Interviewer: The target is heat shock protein HslJ from Hymenobacter, possibly a single domain of it: MEPVPAPVYLLDQRWVLVEIEGQAPSQQPGSSATDLLLNAVGSNNTGQAACNRYGGSYLLNSGTSQLSFSTQFATYATCANQNLETHYFQLLPQVTRYAISNRRLALYDADHPQPILVFKAAE

The starting nanobody, numbered sequentially along its chain, is: QVQLQESGGGLVQAGGSLRLSCAVSGIPVSRIDMYWYRQAPGKQRELVAIIPKNQATAYADSAKGRFTISRDNTKNTVYLQMDNLKPEDTAVYYCNAEVGYRDYWGQGTQVTVSS

Designer: Nothing here is measured at the bench; all structures and effects on binding are computed predictions.

Interviewer: What happens with Y to Q at position 35 in the binder's CDR1, plus G to L at position 100 in CDR3?

Designer: The mutant ranks worse, so the starting design remains the incumbent. Neither can be placed reliably on the target, which leaves no contacts to explain the difference.

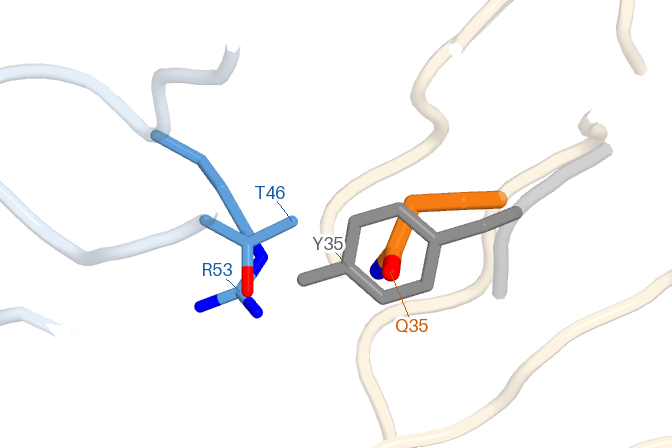
Y to Q at position 35 is shown near target T46 and R53, with the old side chain gray, the new one orange and target residues blue. The close-ups each come from a single predicted structure, whose polar contacts are dashed; the text goes by what most predictions agree on, which may be fewer bonds.

Interviewer: And A to M at position 58 in CDR2, with D to V at position 103 in CDR3?

Designer: That pair is predicted to be damaging and is dropped. The nanobody's placement is still uncertain, so I can offer no structural reason.

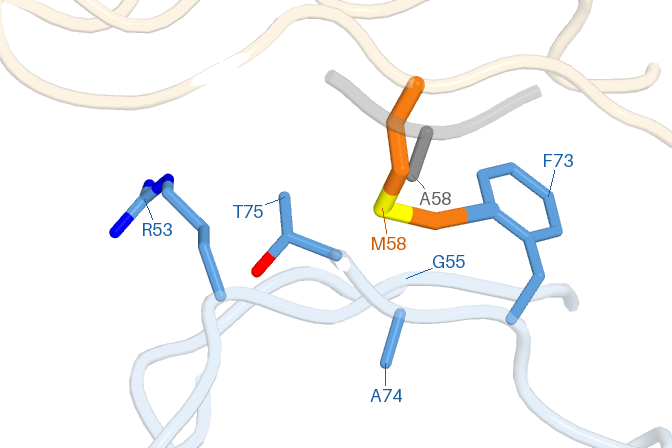
A to M at position 58 appears with target R53, G55, F73, A74 and T75.

Interviewer: What about D to Q at position 103 alone?

Designer: It ranks far better and becomes the incumbent. The nanobody now has a well-defined placement, with its Q103 resting against target L37 and hydrogen bonding to target N39. Glutamine is longer than aspartate and uncharged, so it plausibly reaches the asparagine without putting a charge beside the nonpolar leucine.

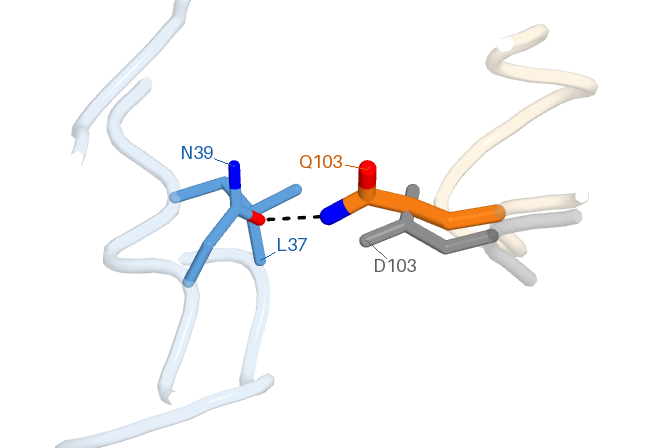
D to Q at position 103 is drawn beside target L37 and N39.

Interviewer: Building on that, how about A to G at position 58 and Y to V at position 101 in CDR3?

Designer: The mutant ranks worse and is set aside. Binder A58 fits against target F73, A74 and T75, while binder Y101 lies against target R14 and E123. Both smaller replacements merely graze the target, and contacts shift elsewhere. Lost packing is a likely cause, though the edits cannot be separated.

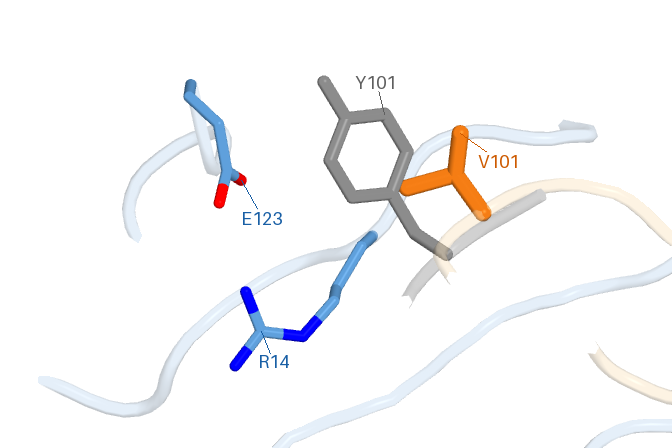
Y to V at position 101 is shown with target R14 and E123.

Interviewer: Suppose we take Y to S at position 35 with E to R at position 98 in CDR3.

Designer: This is predicted to be severely damaging, so the incumbent stays. Binder Y35 contacts target T46 and hydrogen bonds to target R53; binder E98 hydrogen bonds to that threonine and forms a salt bridge with that arginine. The mutant has no dependable placement. Removing the ring while setting positive charge against positive charge probably disrupts this patch.

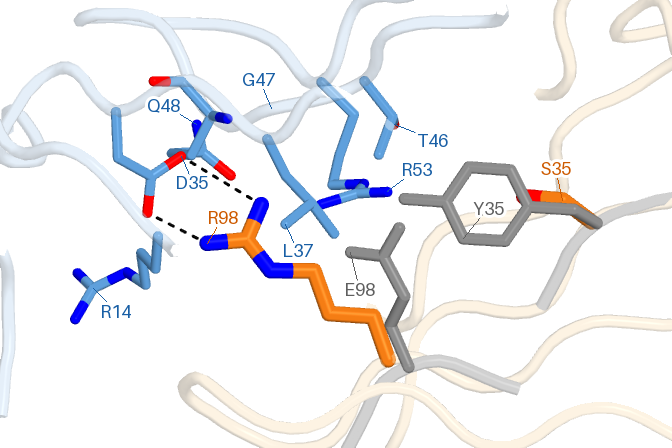
E to R at position 98 and Y to S at position 35 appear among target residues including R14, T46 and R53.

Interviewer: How do Y to L at position 101 and Q to G at position 103 fare?

Designer: They rank far worse and are discarded. The placement becomes uncertain again. Glycine cannot reproduce binder Q103's side-chain contacts with target L37 and N39, and leucine lacks the ring that lies by target R14 and E123. Either loss could contribute.

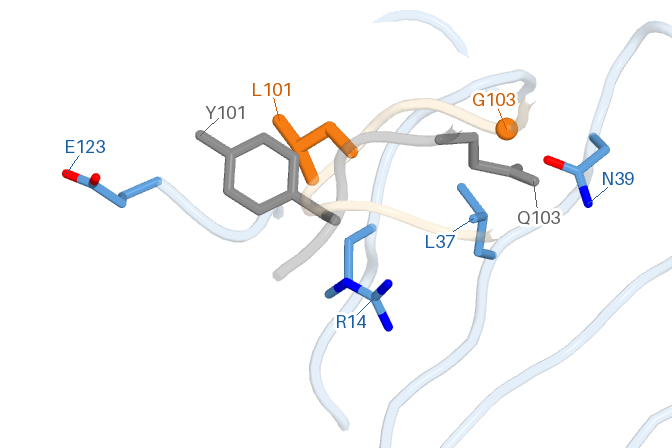
Y to L at position 101 and Q to G at position 103 are drawn with target R14, L37, N39 and E123.

Interviewer: What of P to D at position 52 in CDR2, together with E to D at position 98?

Designer: The pair is predicted to be highly advantageous, and both edits carry forward. Binder D98 keeps the salt bridge to target R53 but gives up the hydrogen bond to target T46. Binder D52 only brushes target R53 and T75, where proline sits snugly. Binder Y35 gains packing against target R53, while binder Y101 loses its packing and binder Q103 its hydrogen bond. Extra negative charge near the arginine may help, but the contacts do not explain so large a gain.

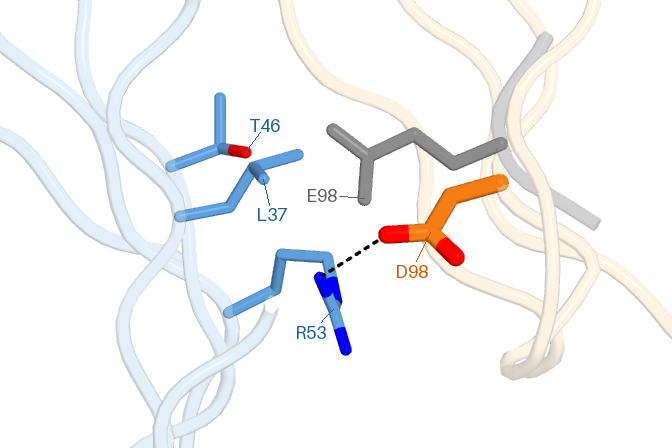
E to D at position 98 is shown near target L37, T46 and R53.

Interviewer: Then A to N at position 56 in CDR2, and V to D at position 99 in CDR3?

Designer: This mutant ranks better and takes over as incumbent. Binder position 56 rests on target T75 before and after, and position 99 has no lasting target contact either way. Binder Q103 recovers its hydrogen bond to target N39, while binder Y35 loses its packing against target R53. The benefit may be indirect, and neither edit can claim it alone.

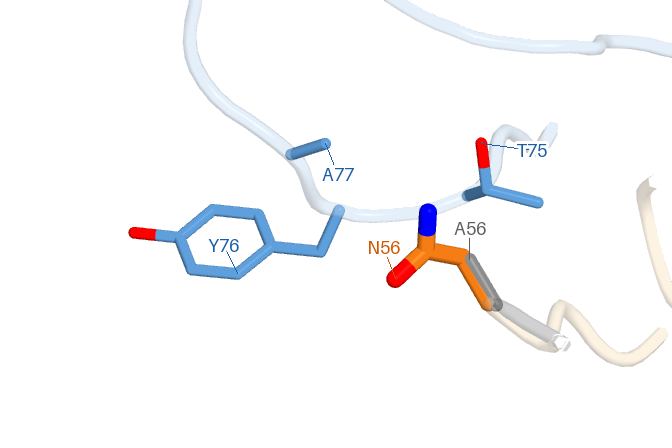
A to N at position 56 appears beside target T75, Y76 and A77.

Interviewer: What follows from D to G at position 33 in CDR1 and D to P at position 98?

Designer: Heavy damage is predicted, and neither is kept. In the incumbent, binder D33 forms a salt bridge with target R53, and binder D98 pairs with target R14 and R53. Glycine and proline only skim R53. Despite new hydrogen bonds elsewhere, losing the charge pairing probably costs too much, and proline may also distort the loop.

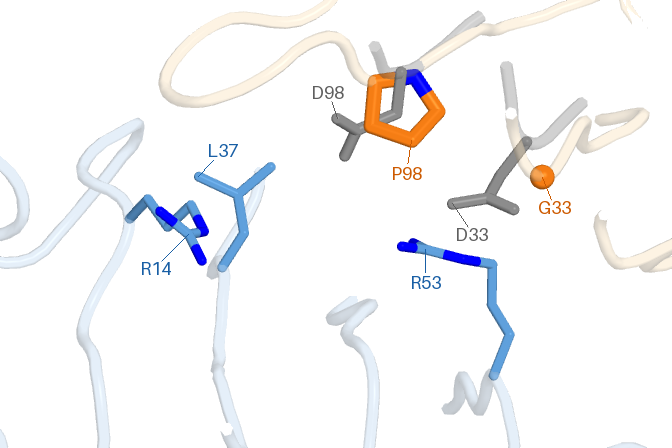
D to P at position 98 and D to G at position 33 are shown with target R14, L37 and R53.

Interviewer: Consider I to Y at position 50 and Y to K at position 59, both in CDR2.

Designer: The mutant ranks far worse, leaving the incumbent in place. Binder I50 nestles against target R53, Y54 and F73; tyrosine keeps those contacts and adds hydrogen bonds to their backbone. Binder position 59 hardly meets target F73 in either form. The contacts do not account for the drop, a reminder that added hydrogen bonds need not improve a design.

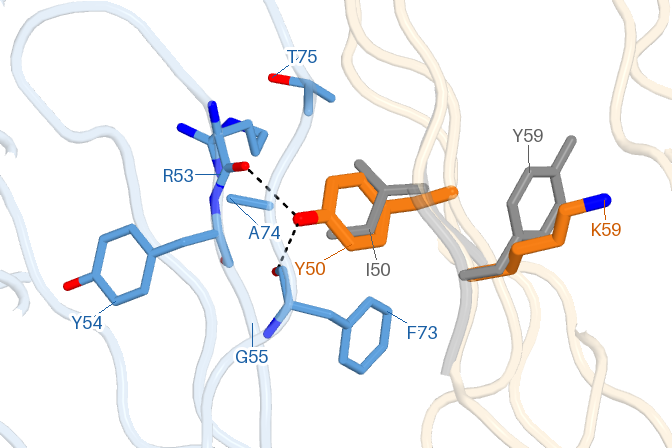
I to Y at position 50 and Y to K at position 59 appear with target residues including R53, Y54 and F73.

Interviewer: And A to I at position 58 by itself?

Designer: That single edit is predicted to be very damaging and is rejected. Isoleucine retains alanine's contacts with target F73, A74 and T75 and also reaches Y76. New contacts appear elsewhere, but binder Y37 loses its hydrogen bond to target N39, and binder I50 its packing with target F73. I infer that the branched side chain pushes the nanobody into a poorer fit.

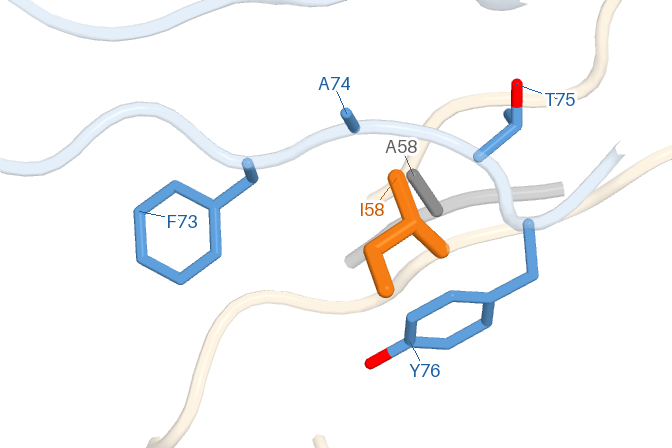
A to I at position 58 is drawn against target F73, A74, T75 and Y76.

Interviewer: How about V to F at position 29 in CDR1, with Y to T at position 101?

Designer: They are predicted to be tolerated, ranking about level, so the incumbent stands. Binder position 29 makes no persistent target contact, and position 101 only grazes target R14 with either side chain. The tyrosine seems to contribute little in this incumbent.

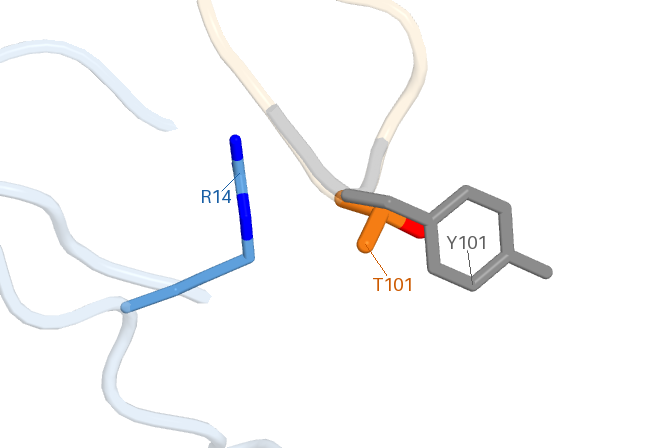
Y to T at position 101 is shown beside target R14.

Interviewer: What does Y to H at position 35 do?

Designer: The ranking is essentially unchanged, and the edit is not adopted. Histidine preserves the hydrogen bond to target R53 but loses the packing against target T46. Binder Q44 and D98 gain packing with target G42 and R53, respectively. A smaller polar ring apparently serves about as well.

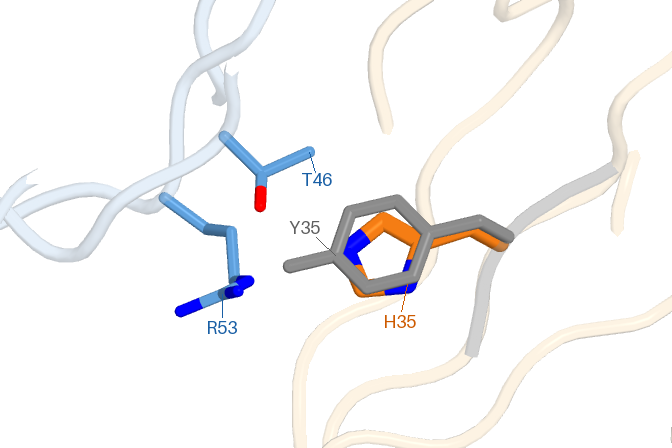
Y to H at position 35 appears with target T46 and R53.

Interviewer: And T to L at position 57 in CDR2, with R to H at position 102 in CDR3?

Designer: This pair is predicted to be tolerated, without displacing the incumbent. Either side chain at binder position 57 only brushes target A74, T75 and Y76, and position 102 loses just a glancing contact with target R14. Both look peripheral.

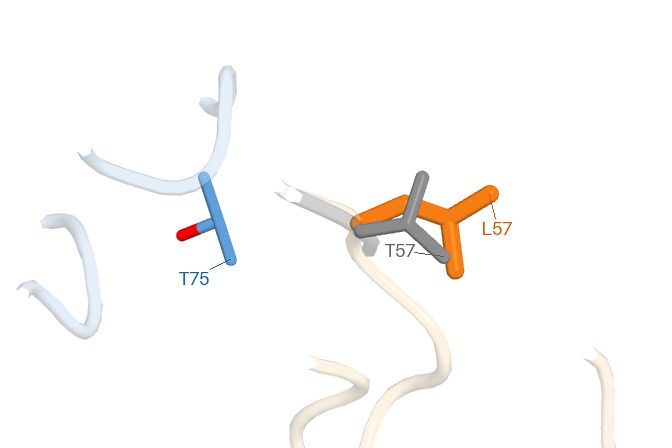
T to L at position 57 is drawn near target T75.

Interviewer: Where do Y to E at position 35 and R to Y at position 102 land?

Designer: They rank worse and are dropped. Binder E35 hydrogen bonds to target T46 and forms a salt bridge with target R53, while position 102 still just skims target R14. However, the ring's packing is gone, as is binder Y37's hydrogen bond to target N39. Perhaps another acid adds little where binder D33 and D98 already engage the arginine, though the other edit may share the blame.

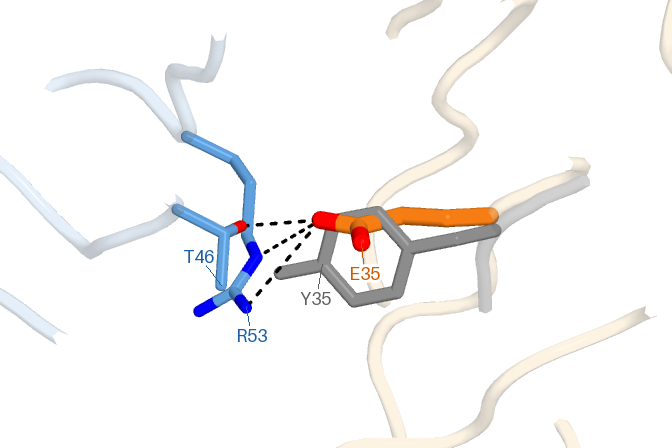
Y to E at position 35 is shown with target T46 and R53.

Interviewer: What about A to G at position 58 combined with Q to D at position 103?

Designer: The combination is predicted to be damaging, so the incumbent holds. Glycine loosens the contact with target F73, A74 and T75. Aspartate loses glutamine's packing against target L37 and its hydrogen bond to target N39, and binder Y37 also stops bonding to N39. This fits the earlier preference for glutamine, without isolating it.

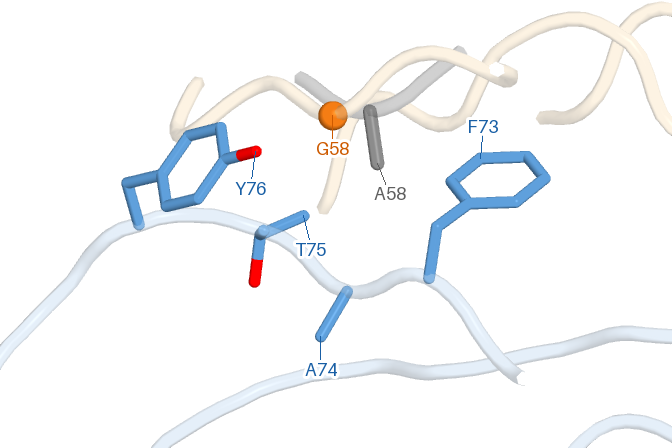
A to G at position 58 appears beside target F73, A74, T75 and Y76.

Interviewer: Take Y to S at position 35 with I to V at position 50.

Designer: That mutant ranks worse and is not kept. Binder S35 has no stable hold on target T46 or R53, and binder V50 retains target R53 but loses Y54 and F73. The bond from binder Y37 to target N39 also disappears. The shorter side chains probably leave the interface underfilled.

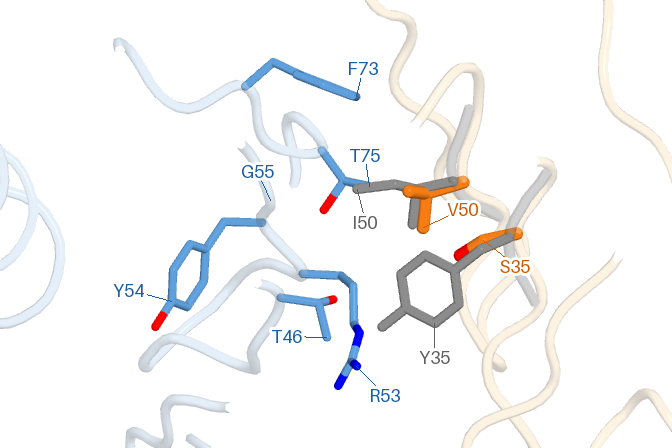
I to V at position 50 and Y to S at position 35 are drawn with target residues including T46, R53, Y54 and F73.

Interviewer: How do Y to F at position 35 and Y to L at position 59 compare?

Designer: They rank about even with the incumbent, which stays. Binder F35 cannot hydrogen bond to target R53, but lies against both it and target T46. Binder position 59 remains in faint contact with target F73. Alongside the histidine mutant, this suggests that a ring at position 35 matters more than the hydroxyl.

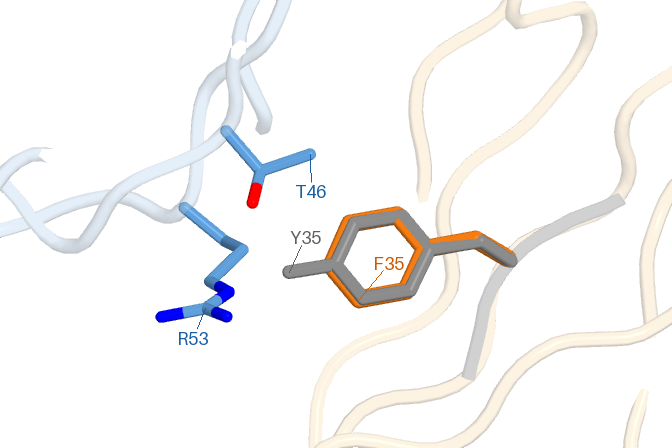
Y to F at position 35 is shown beside target T46 and R53.

Interviewer: And T to H at position 57 with G to W at position 100?

Designer: These are predicted to be tolerated, with no clear gain, and are not carried forward. Binder W100 keeps glycine's backbone hydrogen bond to target R14 and adds packing against target R14, V16 and D35. Binder position 57 still touches the target only lightly. The contacts do not reveal why the extra packing brings no benefit.

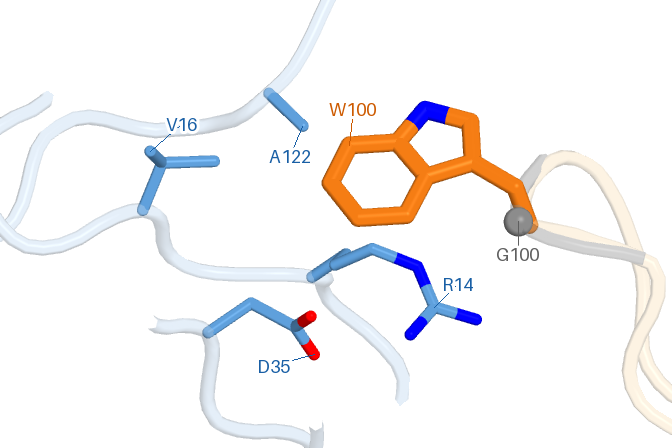
G to W at position 100 appears with target R14, V16, D35 and A122.

Interviewer: Which design comes out best overall?

Designer: The one with P to D at position 52, A to N at position 56, E to D at position 98, V to D at position 99 and D to Q at position 103. It ranks far better than the start and has a confidently predicted interface.

Its sequence is: QVQLQESGGGLVQAGGSLRLSCAVSGIPVSRIDMYWYRQAPGKQRELVAIIDKNQNTAYADSAKGRFTISRDNTKNTVYLQMDNLKPEDTAVYYCNADDGYRQYWGQGTQVTVSS

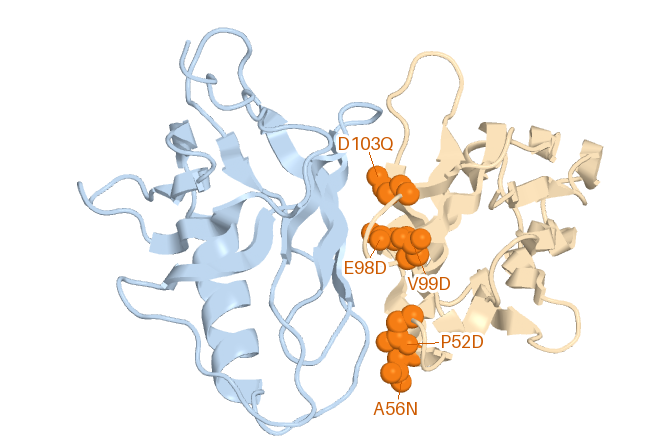
The whole final complex shows the target in pale blue and the binder in pale orange, with side chains that differ from the start as orange spheres.

Interviewer: So what does this target want from a binder?

Designer: The predictions favor acidic side chains facing its arginines: binder D33 and D98 at target R53, with D98 also reaching target R14. They favor glutamine at binder position 103, against target L37 and N39, the only improvement traced to a single edit. Binder D52, N56 and D99 belong to advantageous pairs, but their individual value is unknown.

For shape, they favor a ring at binder position 35, a medium-sized hydrophobic isoleucine at 50, and a small alanine at 58 against target F73 to T75. The binder's framework also contributes through Y37, R45, L47 and A60, which no edit probes. Binder positions 29, 57, 59, 100, 101 and 102 each accept some substitution in the best design.

The predictions argue against branched bulk at binder position 58. From paired edits, they also caution against glycine there, removing the acids at 33 and 98, giving up the ring at 35, resizing I50 or replacing Q103. Extra contacts alone do not earn a better ranking, so preserve the charge pairing and the fit around it.